Antibody Fv design against an Atos-like C-terminal domain-containing protein

A lysine on a target helix distinguishes this site: three glutamates of the starting antibody converge on it. The target is an Atos-like C-terminal domain-containing protein from teleost fish. All structures here are modeled, and every effect on binding is predicted rather than measured.

Target sequence: MVRSFQNNCLPKGVIYLEPLGKKGYSVPKAGTIQVTLFNPNKTVVKMFLVTYNFGDMPVNHLTFLRHRIFLVPVEEGEGPQGGATDRKKILCYLIHLRFQSSKSGKLYLHNDIRLLFSRKSIEVDTGIPYELKSYTEVPKNPTYSPRV

Starting Fv: VH: EVKLHQSGAELVNPGASVKISCKAPGYRFRIGVAEWVKQRPGHGLEWIGEIYLRSGETNYNEKFKDKATFTADTSSNTAYMQLSSLTSDDSAVYYCAKYNWLYWGQGTTVTVSS VL: DIELTQSPSSMYASLGERVTITCKASQDILGVLNWFQQKPGKSPKTLIYHLDLLADGVPSRFSGSGSGQDYSLIISSLEFEDMGIYYCLQSTDDVETFGGGTKLELK

This is the structural model for those sequences.
């Protein structure tokens, strides 16, 4: 399932979810969330697609999902390469989604959505080919924490 | 691995200014963000600020905004930091770093005579 | 500014021991944290960038983890060459901040 959220602020921003409901925004236990960023003139700046599955989440628990998008150097790039090891990932975008489950087991995005656009990504060496790769992380040991 | 080259050690009088340079050898990284760091003897690392080499945009630690001035020469991919109105508290090793902190300079020792 | 508090400020450990160094932020830094090692008379060296990515040439015994305000650097089995001072750095905002450092010495 795709859900869309809009922010007219700068690429680094916060989307507050409390105005959508006291528990946040109701979502299925698994799906895809779309976050679309607009500039003030209402043209699309960026769109994020974040897939998640919290089907095993206990009632009255919290978790988060960190979605990171990197520029990753292509292993056989066109530009001249000194040394064998210049394969550094460069963070472009970070999105942080917070989830909570109710007593009935319904899942909500809650509190806020945090967005970070790394301005340093525009300063890369354009002589080296890059590809975009995304990585999704959840907490480990435990994955879910009791609500306080 | 690619390392950054900084200008040599400086011995200066109080009230003087000094300008430190930072350049990547090997010509493979012509743009980027240059970071500047201070380390006094026996102390930890302090972030002074940064400069975006292509645009010239700067961000300063508030503590250093009246002490340090960053410039850049985009044609040579060289970043500069000028320290003004030097006092004994400015005696330190100064580092530059680039490419998401993955490349560091060798450090430039500034000694302000008392 | 975001403050980073490293713990401990110094410690002794034995070869082969698992070492954990912590870095606590004054606010959520979203995992945008680097770890550095500095040996006497040398420039800092990047160990881990963007929370958990190993820099090239860094041994796999080093790892980073954390979320929110609480972050850790872990050395799974201490080696002699791991002695030095360790710093964390947050880059979540335009203003970046180092932790106070953790000195690691052989017991």
């Amino acid at each position: 399932m795709v859900r869309s959220f809009q922010n007219n602020c700068l690429p680094k921003g916060v989307i507050y979810l409390e105005p959508l409901g006291k528990k946040g925004y109701s979502v299925p236990k698994a799906g895809t969330i779309q976050v679309t960023l607009f500039n003030p003139n209402k043209t699309v700046v960026k769109m994020f697609l974040v897939t998640y599955n919290f089907g095993d989440m206990p009632v009255n628990h919290l978790t988060f999902l960190r979605h990171r998008i990197f520029l990753v150097p292509v292993e056989e790039g066109e530009g001249p390469q000194g040394g064998a090891t210049d394969r550094k990932k460069i963070l472009c975008y970070l999105i942080h989604l917070r989830f909570q489950s109710s007593k009935s087991g319904k899942l909500y995005l809650h509190n806020d959505i945090r967005l970070l656009f790394s301005r340093k990504s525009i300063e890369v060496d354009t002589g080296i080919p890059y590809e975009l790769k995304s990585y999704t992380e959840v907490p480990k040991n435990p994955t879910y924490s009791p609500r306080v | 691995e690619v390392k950054l080259h900084q200008s040599g050690a400086e011995l200066v009088n109080p009230g003087a200014s000094v300008k430190i340079s930072c350049k990547a050898p090997g010509y493979r990284f012509r743009i980027g963000v240059a970071e500047w760091v201070k380390q006094r003897p026996g102390h930890g690392l302090e972030w002074i600020g940064e400069i975006y080499l292509r645009s010239g945009e700067t961000n300063y630690n508030e503590k250093f905004k009246d002490k340090a001035t960053f410039t850049a020469d985009t044609s040579s991919n060289t970043a500069y930091m000028q320290l003004s109105s030097l006092t004994s508290d400015d005696s330190a090793v100064y580092y530059c770093a680039k490419y998401n902190w993955l490349y560091w300079g060798q450090g430039t020792t500034v000694t302000v005579s008392s | 500014d975001i403050e980073l508090t490293q713990s401990p400020s110094s410690m002794y450990a034995s070869l082969g021991e698992r070492v954990t160094i912590t870095c606590k932020a004054s606010q959520d830094i979203l995992g945008v944290l680097n770890w550095f090692q500095q040996k006497p008379g040398k420039s800092p060296k990047t160990l881990i960038y963007h929370l958990d990515l190993l820099a090239d040439g860094v041994p796999s015994r080093f790892s980073g983890s954390g979320s929110g305000q609480d972050y850790s650097l872990i050395i799974s089995s201490l080696e002699f060459e791991d002695m030095g001072i360790y710093y964390c750095l947050q880059s979540t905002d335009d203003v970046e901040t180092f932790g106070g450092g953790t000195k690691l010495e052989l017991k």

Numbering is sequential along each chain. H: and L: mark the binder's heavy and light chains, and target residues carry no prefix. The lysine is Lys120, and its partners are H:Glu35, H:Glu50 and L:Glu96. Each candidate is built on the baseline, the best design so far.

1. Glutamate in place of L:Leu51, with arginine in place of L:Asp56, is predicted to loosen binding. In the baseline, the leucine grazes Arg66 and Arg68, while the aspartate rests against Thr85 and forms a salt bridge with Lys88. The candidate has no reliable pose. Repulsion between the new arginine and Lys88 is plausible, but either mutation could be responsible. Neither is kept.

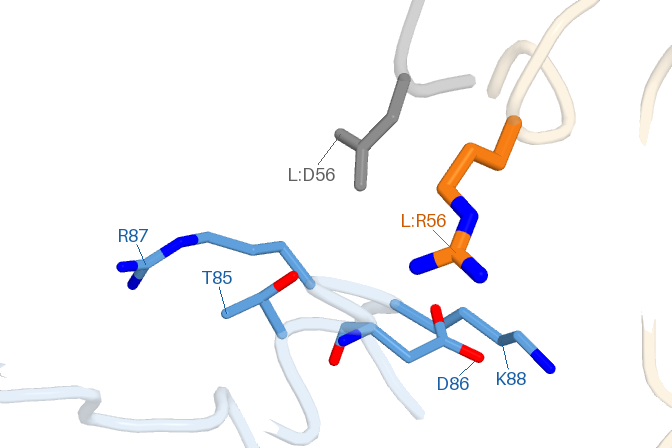
Arginine (orange) in place of L:Asp56 (gray), with target Thr85, Asp86, Arg87 and Lys88 in blue. These views use one predicted model apiece and draw its polar contacts as dashes; the text counts only contacts that most of the models share.

2. For serine in place of H:Gly32 and glutamate in place of H:Asn100, the computed result is tighter binding. H:32 still only brushes Glu123, and H:100 trades glancing contact with Lys89 and Lys120 for equally faint contact with Lys89, Ile90 and Leu91. The backbones of H:Leu53 and H:Ser55 gain hydrogen bonds to Glu123, so the benefit may be indirect. Both mutations enter the baseline.

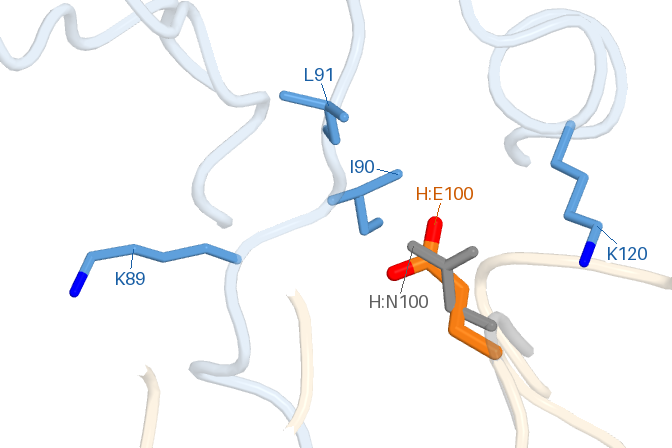
Glutamate in place of H:Asn100, with target Lys89, Ile90, Leu91 and Lys120.

3. Modeling suggests that, with leucine in place of H:Tyr52, the binder roughly retains its affinity. The tyrosine lies against Arg119, Lys120 and Glu123, whereas the smaller leucine reaches only Glu123. New contacts may compensate, including a salt bridge from H:Glu50 to Arg119 and a hydrogen bond from H:Tyr99 to Asp86. The tyrosine stays.

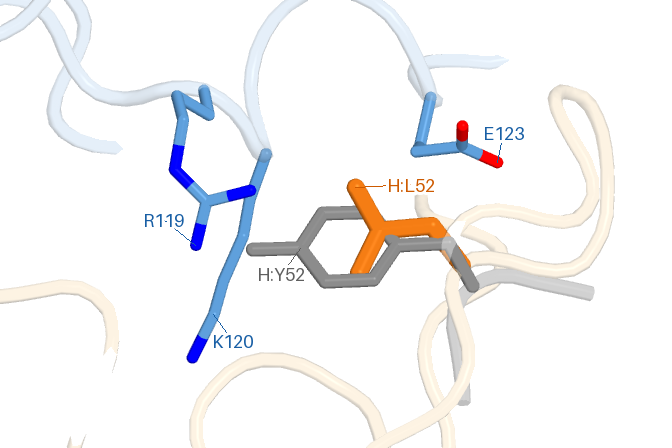
Leucine in place of H:Tyr52, with target Arg119, Lys120 and Glu123.

4. The candidate with glutamate in place of H:Arg30 and glycine in place of H:Leu102 is predicted to be a far weaker binder than the baseline. The arginine has no lasting target contact, while the leucine leans on Lys88. No dependable pose emerges. Glycine would remove that packing, and glutamate could be repelled by nearby Asp86 and Asp125, but these effects cannot be separated. Both mutations are dropped.

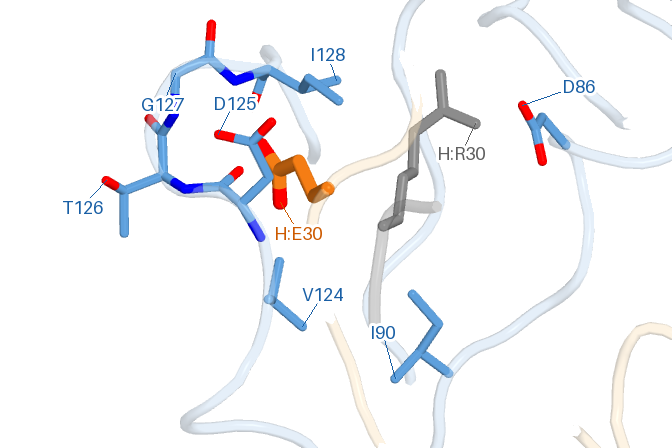
Glutamate in place of H:Arg30, overlaid on the baseline pose, with target Asp86, Ile90, Asp125 and Ile128.

5. With phenylalanine in place of H:Arg28 and histidine in place of L:Asp56, predicted binding ranks below the baseline. Phenylalanine gives up the arginine's salt bridge to Asp125 and its contact with Ile128. Histidine loses the bridge to Lys88 and merely skims Thr85 and Asp86. H:Arg30 takes over pairing with Asp125, apparently too little to offset two lost ion pairs. The baseline stands.

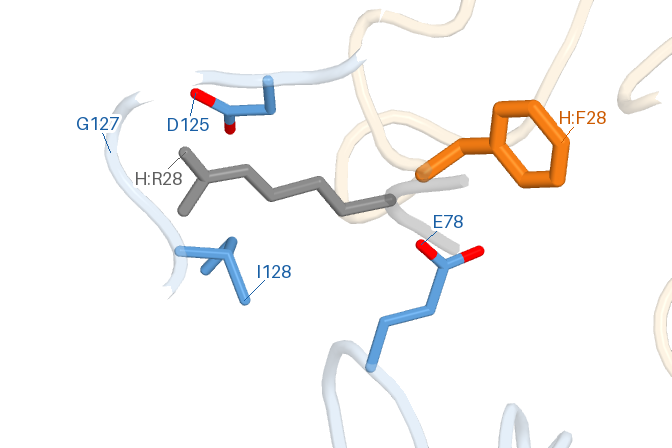
Phenylalanine in place of H:Arg28, with target Glu78, Asp125, Gly127 and Ile128.

6. Proline in place of H:Glu100 seems to help binding in the model. Where glutamate makes only marginal contacts, proline sits against Lys88 and Ile90. The pose shifts: H:Tyr99 meets Lys120, H:Ser32 meets Glu123, and L:His50 bonds to the Lys89 backbone, although the two hydrogen bonds gained in candidate 2 disappear. The nonpolar ring probably suits the isoleucine and the lysine's hydrocarbon stem, and may stiffen the loop. Proline is carried forward.

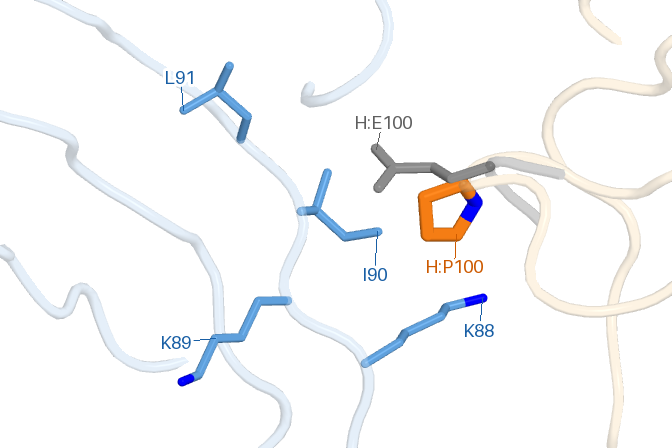
Proline in place of H:Glu100, with target Lys88, Lys89, Ile90 and Leu91.

7. With aspartate in place of H:Glu50 and isoleucine in place of L:Leu30, the Fv is expected to bind much like the baseline. The shorter acid still pairs with Lys120. Isoleucine keeps the leucine's contact with Arg114 and exchanges Leu116 for Leu94. Both mutations preserve side-chain character, which may explain the even result. Neither is adopted.

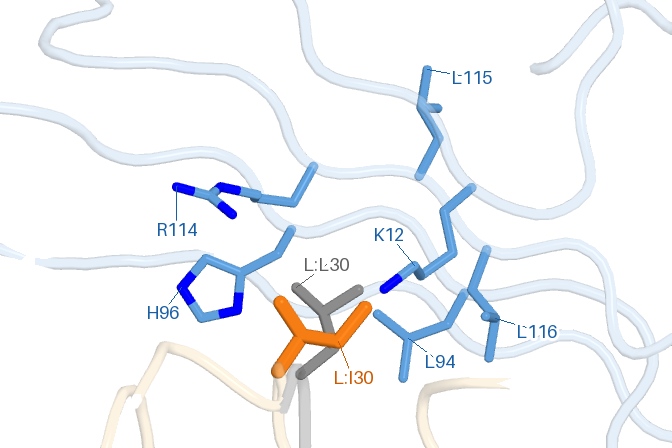
Isoleucine in place of L:Leu30, with target Leu94, His96, Arg114 and Leu116.

8. For valine in place of H:Leu102 and leucine in place of L:Asp94, computed binding is tighter. Valine rests on Lys88 as its predecessor does, while L:94 loses its salt bridge to Arg119 and finds no stable partner. These contacts do not explain the gain, and neither mutation is tested alone. Both join the baseline.

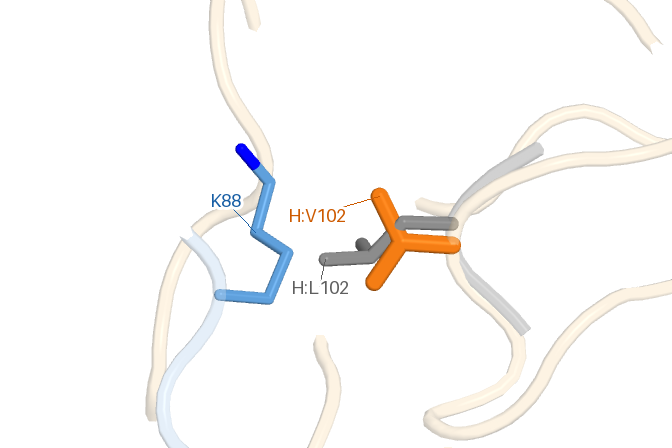
Valine in place of H:Leu102, with target Lys88.

9. Modeling suggests that valine in place of H:Tyr99 costs the binder affinity. Tyrosine spans Ile90 and Lys120, but valine touches only the lysine. Hydrogen bonds from L:His50 to Lys89 and from L:Gly66 to Arg66 also vanish. A large ring may be needed to reach both stretches of the target and keep the Fv seated. The tyrosine remains.

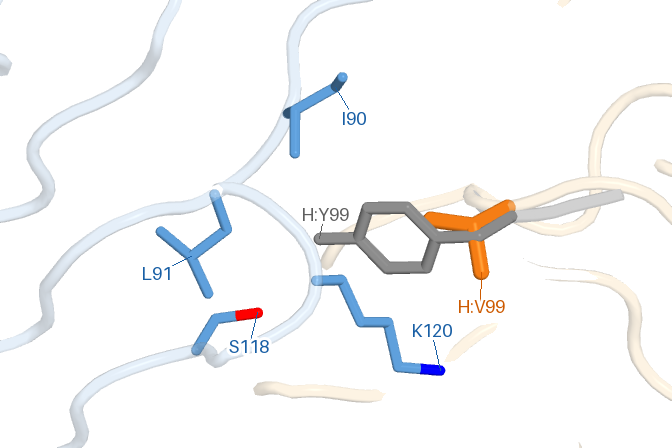
Valine in place of H:Tyr99, with target Ile90, Leu91, Ser118 and Lys120.

10. The candidate with histidine in place of H:Arg54 and methionine in place of L:Thr92 is about level with the baseline in predicted binding. H:54 keeps its hydrogen bond to Glu123, presumably because that bond uses the binder's backbone. Methionine lies against Lys12, as threonine does. The baseline is unchanged.

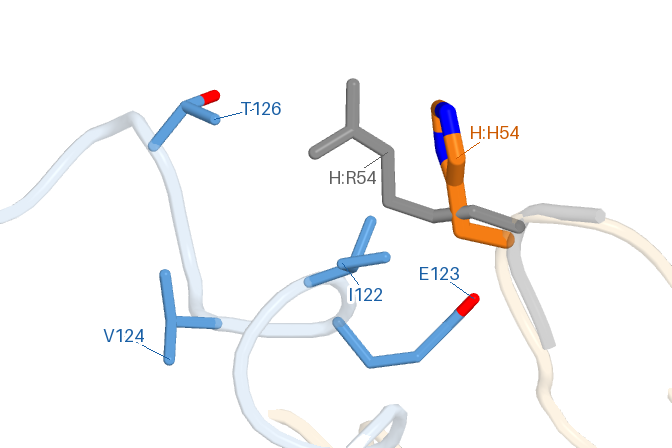
Histidine in place of H:Arg54, with target Ile122, Glu123, Val124 and Thr126.

11. With asparagine in place of H:Arg30, predicted binding ranks above the baseline. The arginine has no consistent partner. Asparagine hydrogen-bonds to Asp86 and the Lys88 backbone, nestles against Asp86, Ile90 and Tyr130, and uses its own backbone to bond with Asp125 and Tyr130. H:Tyr27 also takes over from H:Phe29 against Thr85 and Asp86. A short, neutral amide that both donates and accepts hydrogen bonds seems to fit where a long, charged side chain does not. Asparagine is kept.

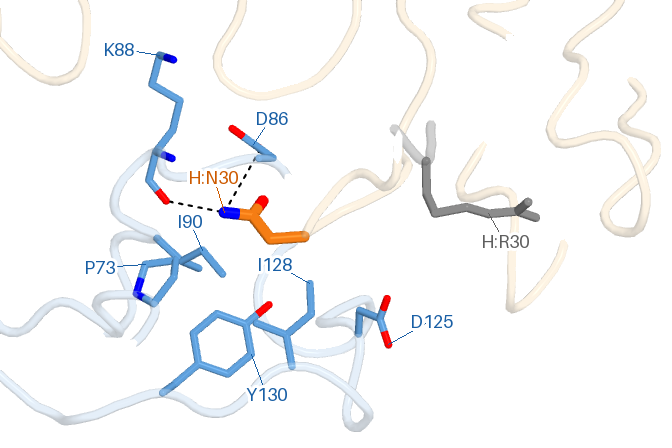
Asparagine in place of H:Arg30, with the earlier binder overlaid on the new pose beside target Asp86, Lys88, Ile90, Asp125 and Tyr130.

12. Arginine in place of H:Val33, together with serine in place of L:Asp56, seems to hurt modeled binding severely. In the baseline, the valine sits against Lys120 and Glu123, and the aspartate pairs with Lys88. The candidate cannot be placed with confidence. Arginine may crowd and repel Lys120, while neutral serine cannot form a salt bridge. Both are discarded.

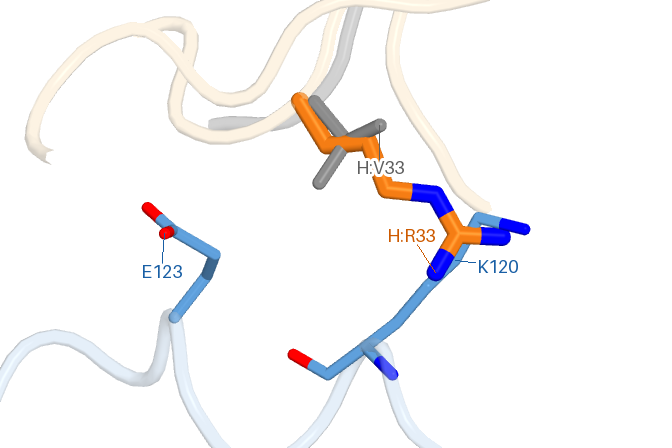
Arginine in place of H:Val33, overlaid on the baseline pose, with target Lys120 and Glu123.

13. With valine in place of H:Tyr103 and glutamate in place of L:Asp52, the Fv is predicted to bind far more loosely. Valine loses the tyrosine's hydrogen bond and packing with Asp86, and H:Tyr27 loses contacts along Ala84 to Asp86, although H:Lys98 gains a bridge to Asp86. Either acid at L:52 pairs with Arg68 and lies near the like-charged Glu137. The contacts point toward the missing tyrosine, but its effect is not isolated. Neither mutation is retained.

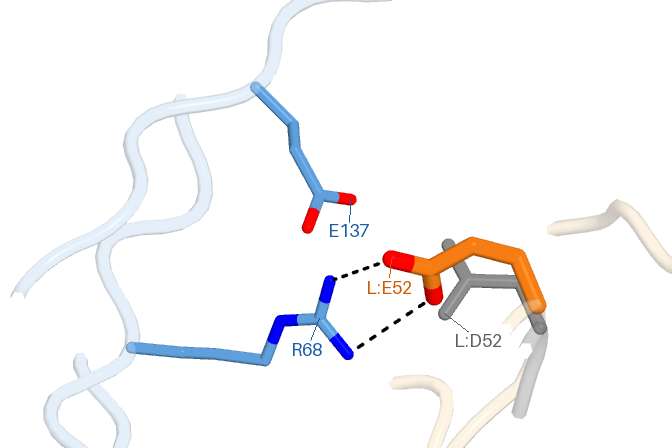
Glutamate in place of L:Asp52, with target Arg68 and Glu137.

14. For proline in place of H:Leu53 and lysine in place of H:Glu57, the computed result is weaker binding. The leucine's faint contact with Glu123 and the glutamate's salt bridge to Arg119 both disappear, as do H:Tyr27 contacts along Ala84 to Asp86. Lysine may be repelled by Arg119, and proline may distort the binder's loop. The baseline holds.

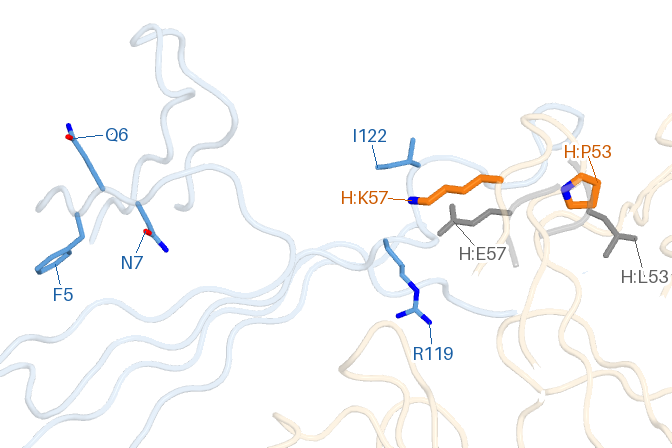
Lysine in place of H:Glu57 and proline in place of H:Leu53, with target Phe5, Gln6, Asn7, Arg119 and Ile122.

The best design overall is candidate 11, which differs from the start by H:Asn30, H:Ser32, H:Pro100, H:Val102 and L:Leu94. Its predicted binding is far better than that of the starting Fv, and its interface is modeled with moderate confidence.

Final Fv: VH: EVKLHQSGAELVNPGASVKISCKAPGYRFNISVAEWVKQRPGHGLEWIGEIYLRSGETNYNEKFKDKATFTADTSSNTAYMQLSSLTSDDSAVYYCAKYPWVYWGQGTTVTVSS VL: DIELTQSPSSMYASLGERVTITCKASQDILGVLNWFQQKPGKSPKTLIYHLDLLADGVPSRFSGSGSGQDYSLIISSLEFEDMGIYYCLQSTDLVETFGGGTKLELK

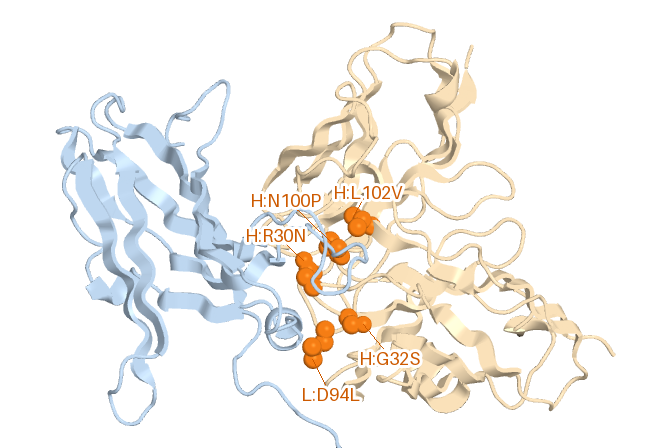
The final complex, with the target pale blue, the binder pale orange and side chains that differ from the start as orange spheres.

Against this target, the predictions favor acids facing the basic side chains. H:Glu35, H:Glu50 and L:Glu96 surround Lys120, with aspartate apparently tolerated at H:50. L:Asp56 pairs with Lys88, H:Glu57 with Arg119, L:Asp52 with Arg68, L:Asp28 with Arg98, and L:Asp93 with Lys12. None of these acids is tested alone, and not every salt bridge is essential, since the one from L:Asp94 is lost in an improved candidate.

The clearest preferences come from single mutations around target Lys88 and Ile90: a small amide at H:30, proline at H:100 and a large aromatic at H:99. Paired mutations also suggest keeping tyrosine at H:103 for Asp86, arginine at H:28 for Asp125, and aliphatic side chains at H:33 and H:102. There appears to be more latitude at H:52, H:54, L:30 and L:92.

The predictions disfavor shrinking H:Tyr99 to valine. Less directly, they argue against removing the acid at L:56, stripping the side chain from H:102, and placing positive charge opposite Lys88, Arg119 or Lys120.